Engineer: What surface does this binder cover on its target, the MATH domain-containing protein from Brachypodium distachyon?

Analyst: Its two helices lie across loops rich in aromatic and polar side chains, a short helix and neighboring strands. All structures and outcomes here are computed, with no experimental confirmation.

Engineer: The target is MANKSVSSLGGAPALSSSSITAKAATGSHVLKIDGFTRTRAWGLGSGKCVKSRPFTVGGHQWCLEYYPEGYDLHFGSNNNWISIRLCLAEDGDVRALYKISLLHQDGNPGITRGESSKCCTFTNRSNITLAAHGSYQFIQSEDLLKSSYLKDDAFSIRCDITVLTDIVAEDVVVATPTV

The starting binder, a 66-residue miniprotein, is MTAEELRQFMLDVLEEQTEEFYEEFKEFNSSPEELKEFREILEKFKEIEKKEIEKVVKKYEEEQRQ

The two are predicted to dock like this:
């Protein structure tokens, strides 16, 4: 009765409505580091990383950068930290929210970085990363060694990405007149 | 994109990146003195990174002329 009267008539109502929708696409990726102490013993050096294979979220290709001796060789003593950085693996400009979690052996997330209410812009041009984001102090190497996150010299991280694709304004069919 | 637009873009990213470093550091360190010292370290980091940015911009300019 009220629903039919409102939705089907479509005349010139006293009330109008519209919506603003922020469209998003969400996905996750798990990266296993197998041989943690060996990745450090390899001697890449402070500020050097190993890249994951690319993965797809929201129609875009991404990769994770794993820094066994810390991201920032300019900062002095960051080499006791593990850093993780999220990058586009394709040319583009993408706005996204992200978080990076250290996984317990049961697969549940533990230590988590990068949760933000504000989106980040990821930019890549001609295989050059111009803007990327992550955790420069994800976990100390000694803390990881002592933790239950590491088993058989292996640990895993999960990256959750929410790609912000569009903001769309639309008219909405009037549902019910208001007095 | 002009070389000046690229330079400004990379400088803006550097500023955003260093603010992210600071906010992460602040989460684990609340001493005002430690925070001030870390700001000074970040300023030195930015000075080094600006030199690298200029190298990238110069290379971009040469590629645009070809």
């Amino acid at each position: 009765m009220a629903n039919k009267s409102v939705s089907s008539l479509g005349g010139a109502p006293a009330l109008s409505s519209s919506s603003i929708t922020a469209k998003a696409a969400t996905g996750s990726h798990v990266l296993k580091i197998d041989g943690f102490t060996r990745t450090r013993a390899w001697g890449l050096g402070s500020g050097k990383c190993v890249k994951s294979r690319p993965f797809t979220v929201g129609g875009h290709q991404w990769c994770l950068e794993y820094y066994p001796e810390g991201y920032d060789l300019h900062f002095g003593s960051n080499n006791n930290w593990i850093s993780i950085r999220l990058c586009l693996a394709e040319d583009g400009d993408v706005r996204a929210l992200y978080k990076i979690s250290l996984l317990h052996q049961d697969g549940n997330p533990g230590i988590t970085r990068g949760e933000s209410s504000k989106c980040c812009t990821f930019t890549n041009r001609s295989n050059i990363t111009l803007a990327a984001h992550g955790s420069y102090q994800f976990i100390q190497s000694e803390d990881l060694l002592k933790s239950s996150y590491l088993k058989d010299d292996a640990f895993s991280i999960r990256c959750d990405i929410t790609v912000l694709t569009d903001i769309v304004a639309e008219d909405v069919v009037v549902a019910t007149p208001t007095v | 994109m002009t070389a000046e637009e690229l330079r400004q873009f990379m400088l803006d990213v550097l500023e955003e990146q260093t603010e992210e470093f600071y906010e992460e550091f602040k989460e684990f360190n609340s001493s005002p003195e430690e925070l001030k010292e870390f700001r000074e370290i970040l300023e030195k980091f930015k000075e080094i990174e600006k030199k690298e940015i200029e190298k990238v911009v110069k290379k971009y300019e040469e590629e645009q002329r070809q």

In the binder's first helix, Glu24 hydrogen-bonds to target Ser135 and the backbone of Tyr136 and Gln137. Would E24Y be an upgrade for binding?

Analyst: No, a large predicted downgrade, with no reliable placement on the target. A bulky ring probably cannot reproduce those bonds to the loop.

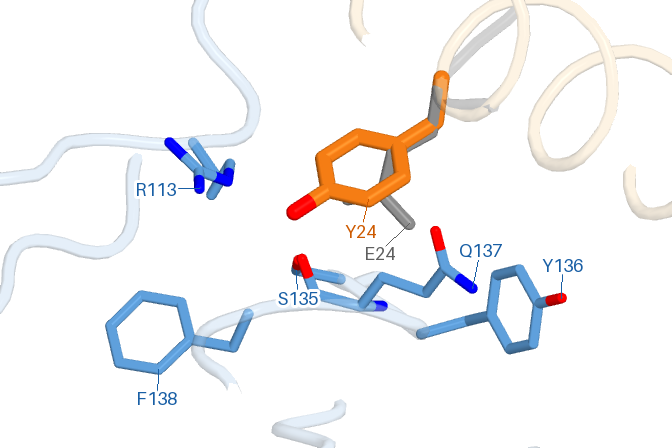
E24Y on the earlier pose near target Ser135, Tyr136 and Gln137, with the old side chain gray, the new one orange and target residues blue. Each close-up shows one of several predicted models, with close polar atoms joined by dashes; the text counts only contacts that most of the models share.

Engineer: Binder Met10 rests on target Leu130, while binder Leu42 has no steady contact. True or false: M10Q+L42K would outperform the current lead.

Analyst: False, it is predicted to underperform, and its position is uncertain. Both mutations replace hydrophobic side chains with polar ones, which might cost packing against the target or within the binder.

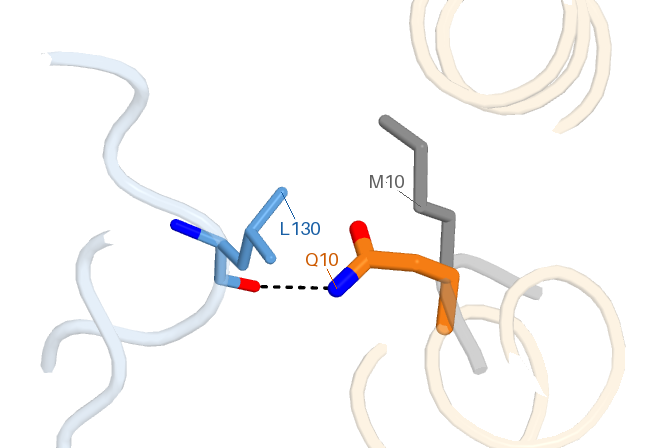
M10Q with target Leu130.

Engineer: Binder Phe25 grazes target Gln137, and binder Phe38 packs against target Tyr136. What does F25Y+F38M do to affinity?

Analyst: It lowers predicted affinity, leaving no dependable pose. Losing the ring at 38 may matter, but so may the added hydroxyl at 25.

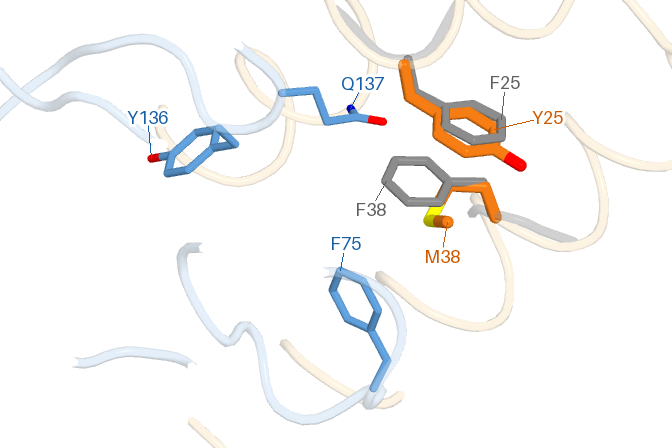
F38M and F25Y with target Phe75, Tyr136 and Gln137.

Engineer: In the binder's second helix, Ile41 touches target Phe75 and Glu49 hydrogen-bonds to target His74. Does I41L+E49D weaken or strengthen the grip?

Analyst: It weakens the modelled grip, and the docking is unclear. Both mutations are conservative, so branching or reach may matter here.

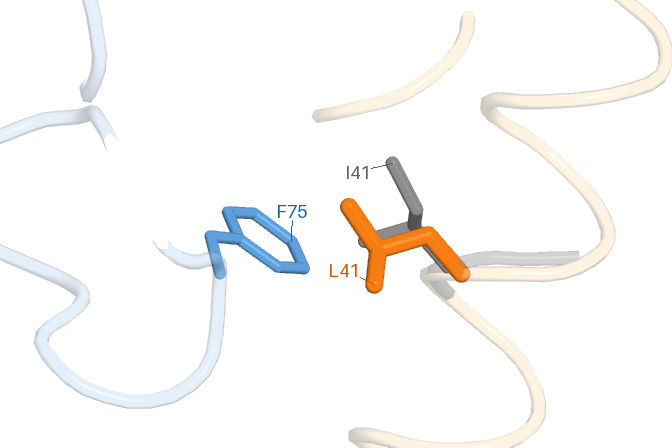
I41L on the earlier pose with target Phe75.

Engineer: Return to binder Glu24 and its bonds to the target's Ser135 loop. Tell me what E24L does to affinity.

Analyst: It sharply lowers predicted affinity, with no settled pose. Leucine is smaller than tyrosine but cannot hydrogen-bond through its side chain, suggesting that bulk is not the only problem.

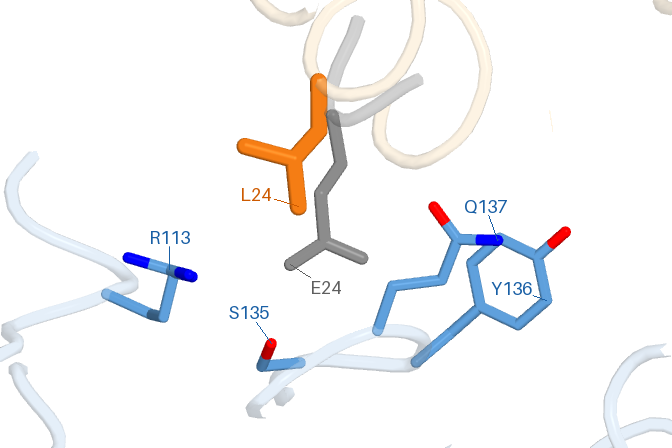
E24L on the earlier pose with target Arg113, Ser135, Tyr136 and Gln137.

Engineer: Suppose we take M10V+E24L, changing both the binder's methionine on target Leu130 and that loop-binding glutamate. An upgrade?

Analyst: No, a predicted downgrade. The drop is milder than with E24L alone, but neither mutant docks convincingly, so that is thin evidence that valine helps.

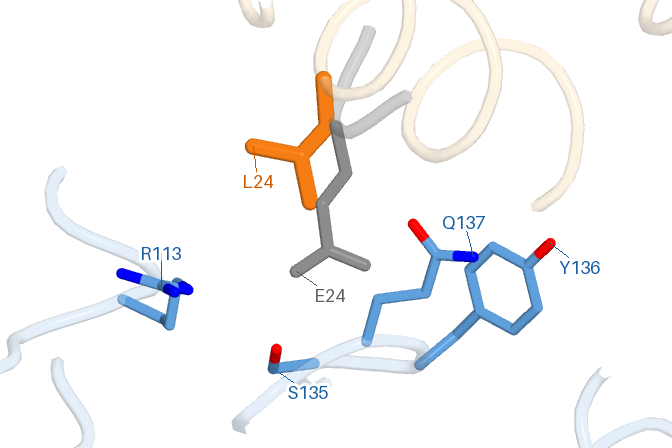
E24L on the earlier pose near target Ser135, Tyr136 and Gln137.

Engineer: True or false: E24I, replacing the same hydrogen-bonding glutamate, would outperform the current lead.

Analyst: False, it is expected to underperform badly, again without a clear pose. Isoleucine presumably leaves the loop's polar groups without a partner too.

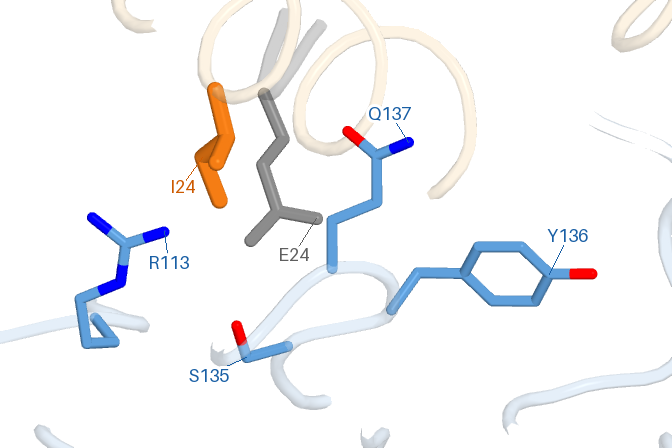
E24I with target Arg113, Ser135, Tyr136 and Gln137.

Engineer: Binder Phe38 lies against target Tyr136, and binder Phe45 against target His74. What does F38D+F45D do to affinity?

Analyst: Predicted affinity plunges, and no trustworthy arrangement emerges. Short acids give up both rings' packing and may be repelled by the target's Asp72.

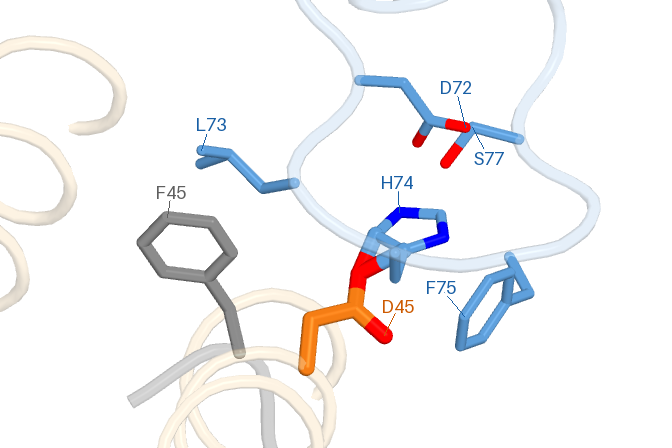
F45D with target Asp72, Leu73, His74, Phe75 and Ser77.

Engineer: Does F45R alone, replacing that ring on target His74, weaken or strengthen the grip?

Analyst: It greatly strengthens the predicted grip, and this mutant becomes the current lead. Binder Arg45 packs against target Leu73. Its long stem can make nonpolar contact, while its positive tip plausibly suits a loop carrying Asp72.

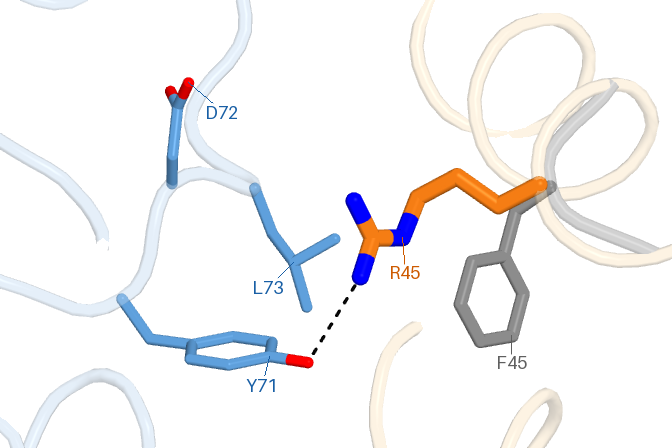
F45R with target Tyr71, Asp72 and Leu73, the old binder laid onto the new pose.

Engineer: Binder Val56 now just brushes target Arg125, Ser126 and Ile128. Tell me what V56L does to affinity.

Analyst: It lowers computed affinity steeply. Leu56 keeps only a glancing touch on target Ile128. Such slight contacts do not explain so large a loss.

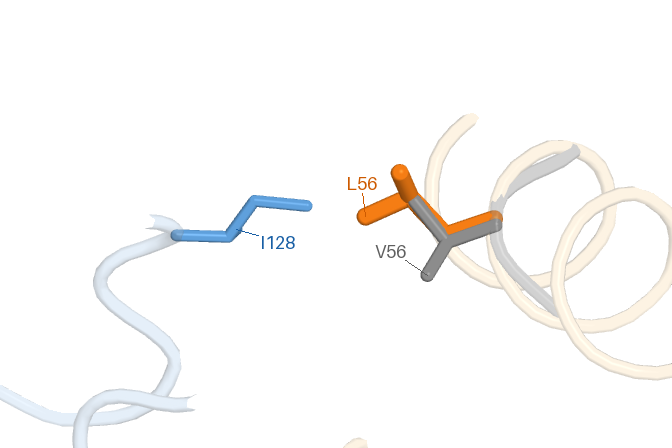
V56L with target Ile128, the old binder laid onto the new pose.

Engineer: Binder Phe9 sits on target Asp93, Thr121 and Thr123, and binder Arg45 on target Leu73. Would F9Y+R45K be an upgrade?

Analyst: No, a large predicted downgrade. Tyr9 hydrogen-bonds to target Asp93 and Thr123, and Lys45 forms a salt bridge with target Asp72. Binder Ile41 also gains target His74. But Thr121 loses its contact with position 9, and Leu73 loses both 38 and 45. The new polar bonds may not repay the lost packing, though neither mutation can be singled out.

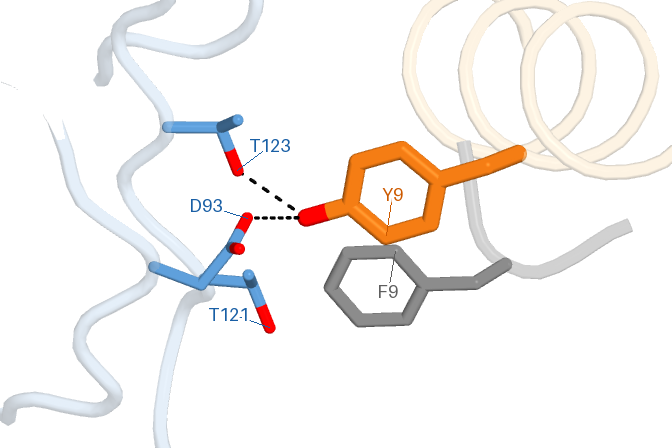
F9Y with target Asp93, Thr121 and Thr123.

Engineer: Binder Phe28 skims target Gln137, and binder Ile41 packs against target Phe75. True or false: F28G+I41N would outperform the current lead.

Analyst: False, it falls far behind in the prediction. The binder shifts, bringing its Phe38 against target His74. Gly28 makes no steady contact, and Asn41 hardly reaches Phe75. Glycine may loosen the helix, and asparagine is probably a poorer partner for that ring.

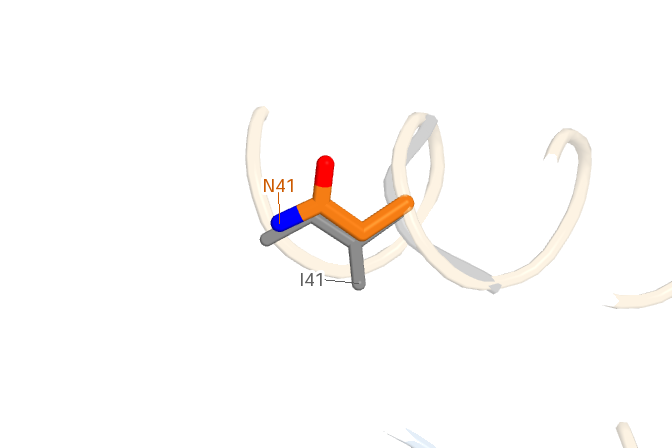
I41N, the old binder laid onto the new pose, with no target residue close enough to draw.

Engineer: Binder Phe25 and Phe28 both touch target Gln137 only lightly. What does F25H+F28L do to affinity?

Analyst: It cuts predicted affinity heavily, and the pose becomes uncertain. Those light contacts explain little; perhaps one or both rings support the binder's own fold.

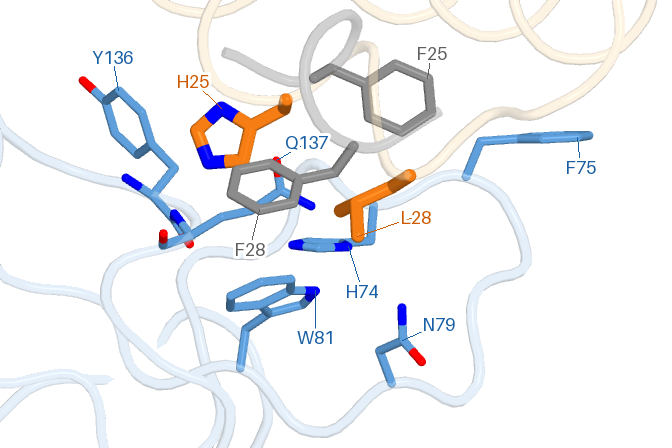
F28L and F25H on the earlier pose near target Phe75, Trp81, Tyr136 and Gln137.

Engineer: With Arg45 in place, binder Glu24 still bonds to target Ser135 and the backbone of Tyr136 and Gln137. Does E24L weaken or strengthen this version's grip?

Analyst: It greatly weakens the predicted grip, with no credible docking. The need for a suitable polar side chain here seems to persist.

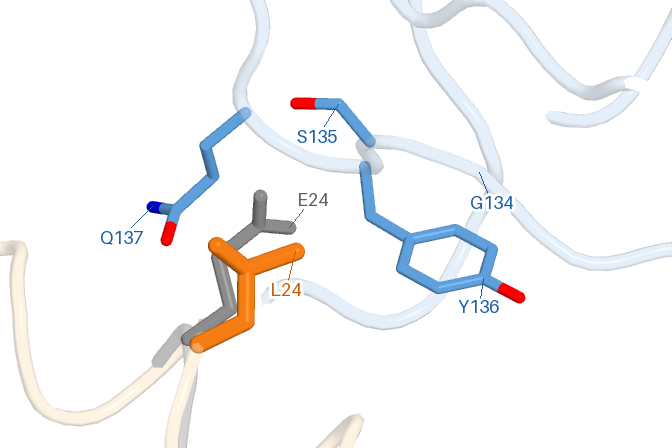
E24L on the earlier pose with target Gly134, Ser135, Tyr136 and Gln137.

Engineer: Binder Phe21 packs against target Tyr71, Leu73 and Tyr136, while binder Glu37 has no steady contact. Tell me what F21Y+E37K does to affinity.

Analyst: It raises predicted affinity, giving a new lead. Tyr21 packs against target Tyr71, Asp72, Phe75 and Tyr136 and hydrogen-bonds to Asp72. Binder Glu16 gains target His133 and binder Glu20 bonds to target Tyr98, while binder Phe38 and Arg45 leave Leu73. Keeping a ring while adding a hydrogen bond is a plausible benefit. Lys37 makes no steady contact, but its charge could also contribute.

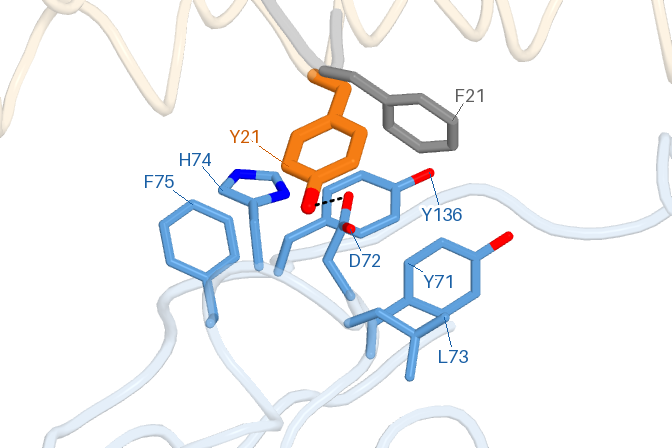
F21Y with target Tyr71, Asp72, Phe75 and Tyr136.

Engineer: Binder Leu6 leans on target Arg125, and binder Val13 on target Thr121, Thr123 and Leu130. Would L6A+V13A be an upgrade?

Analyst: No, a large predicted downgrade. Neither alanine holds a steady contact, and the binder shifts. Its Met10 loses target Arg125 and Ile128, and its Leu14 loses target Leu130. Methyl groups seem too small to keep this end of the helix seated.

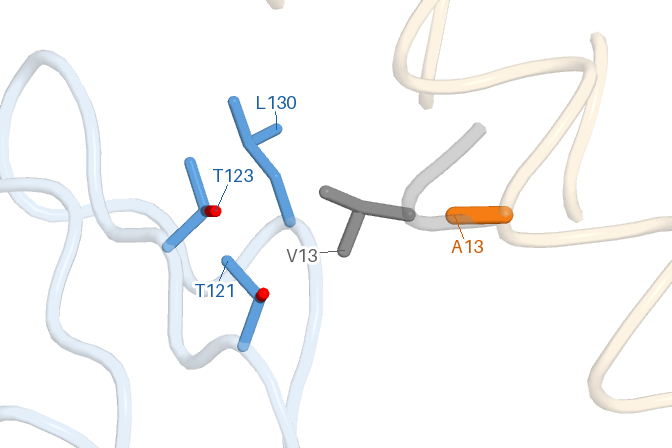
V13A with target Thr121, Thr123 and Leu130.

Engineer: Binder Glu20 hydrogen-bonds to target Tyr98 and His133, and binder Glu24 to the Ser135 loop. True or false: E20Q+E24Q would outperform the current lead.

Analyst: True, it is predicted to outperform it and takes the lead. Gln20 keeps His133 but loses Tyr98, and Gln24 bonds to the backbone of target Gly134 and Tyr136. Binder Glu16 gains a bond to target Thr121, and binder Gln17 bonds to the backbone of Thr121 and Leu130, although a few other contacts lapse.

Glutamine keeps glutamate's length, drops its charge, and can donate as well as accept hydrogen bonds. That may suit the loop's backbone better than the tyrosine, leucine or isoleucine at 24, but the gain belongs to the pair.

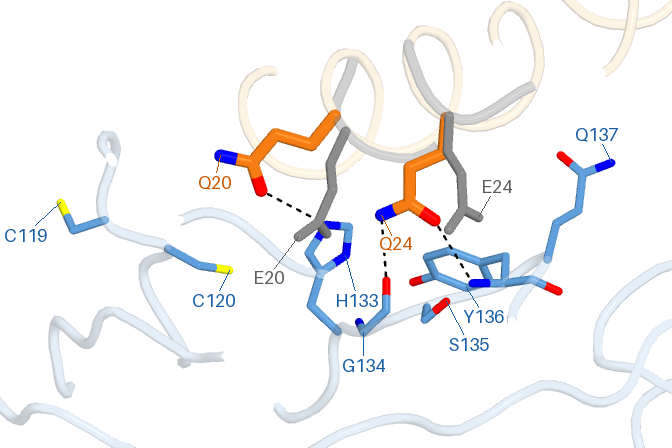
E24Q and E20Q near target His133, Gly134, Ser135, Tyr136 and Gln137.

Engineer: Which design is best overall?

Analyst: The one carrying E20Q+F21Y+E24Q+E37K+F45R, predicted with a confident interface to bind far better than the start. Its sequence is MTAEELRQFMLDVLEEQTEQYYEQFKEFNSSPEELKKFREILEKRKEIEKKEIEKVVKKYEEEQRQ

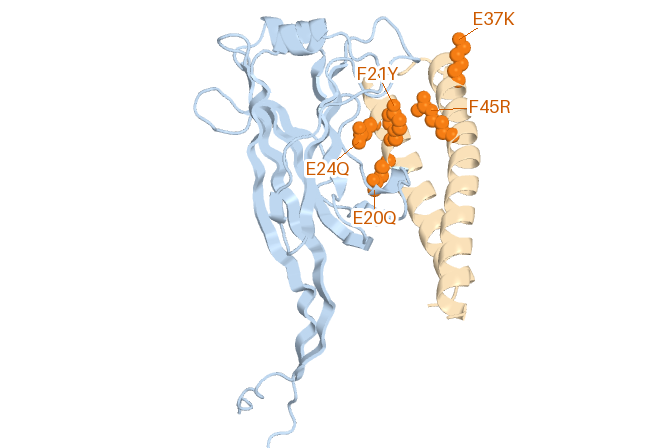
The final complex, with the target pale blue, the binder pale orange and side chains that differ from the start as orange spheres.

Engineer: So what does this target want from a binder?

Analyst: The predictions favor hydrophobic packing at both ends of the first helix, with hydrogen bonds between. Binder Leu6, Phe9, Met10, Val13 and Leu14 cover the target around Thr121, Arg125, Ile128 and Leu130. Binder Phe25, Phe28, Phe38 and Ile41 meet target Phe75, Trp81 and Gln137. In between, binder Glu16, Gln17, Gln20 and Gln24 bond to target Thr121, His133 and nearby backbone, while binder Glu49 bonds to target Thr129.

Near target Asp72, they favor tyrosine at binder position 21, among the target's rings, and arginine at 45, which forms a salt bridge with Asp72 in the final model. F45R is the only gain isolated to one mutation.

They disfavor tyrosine, leucine or isoleucine at 24 and leucine at 56. On the evidence of paired mutations, they also argue against shrinking the hydrophobic contacts, putting acids at 38 and 45, or trading packing for extra polar bonds.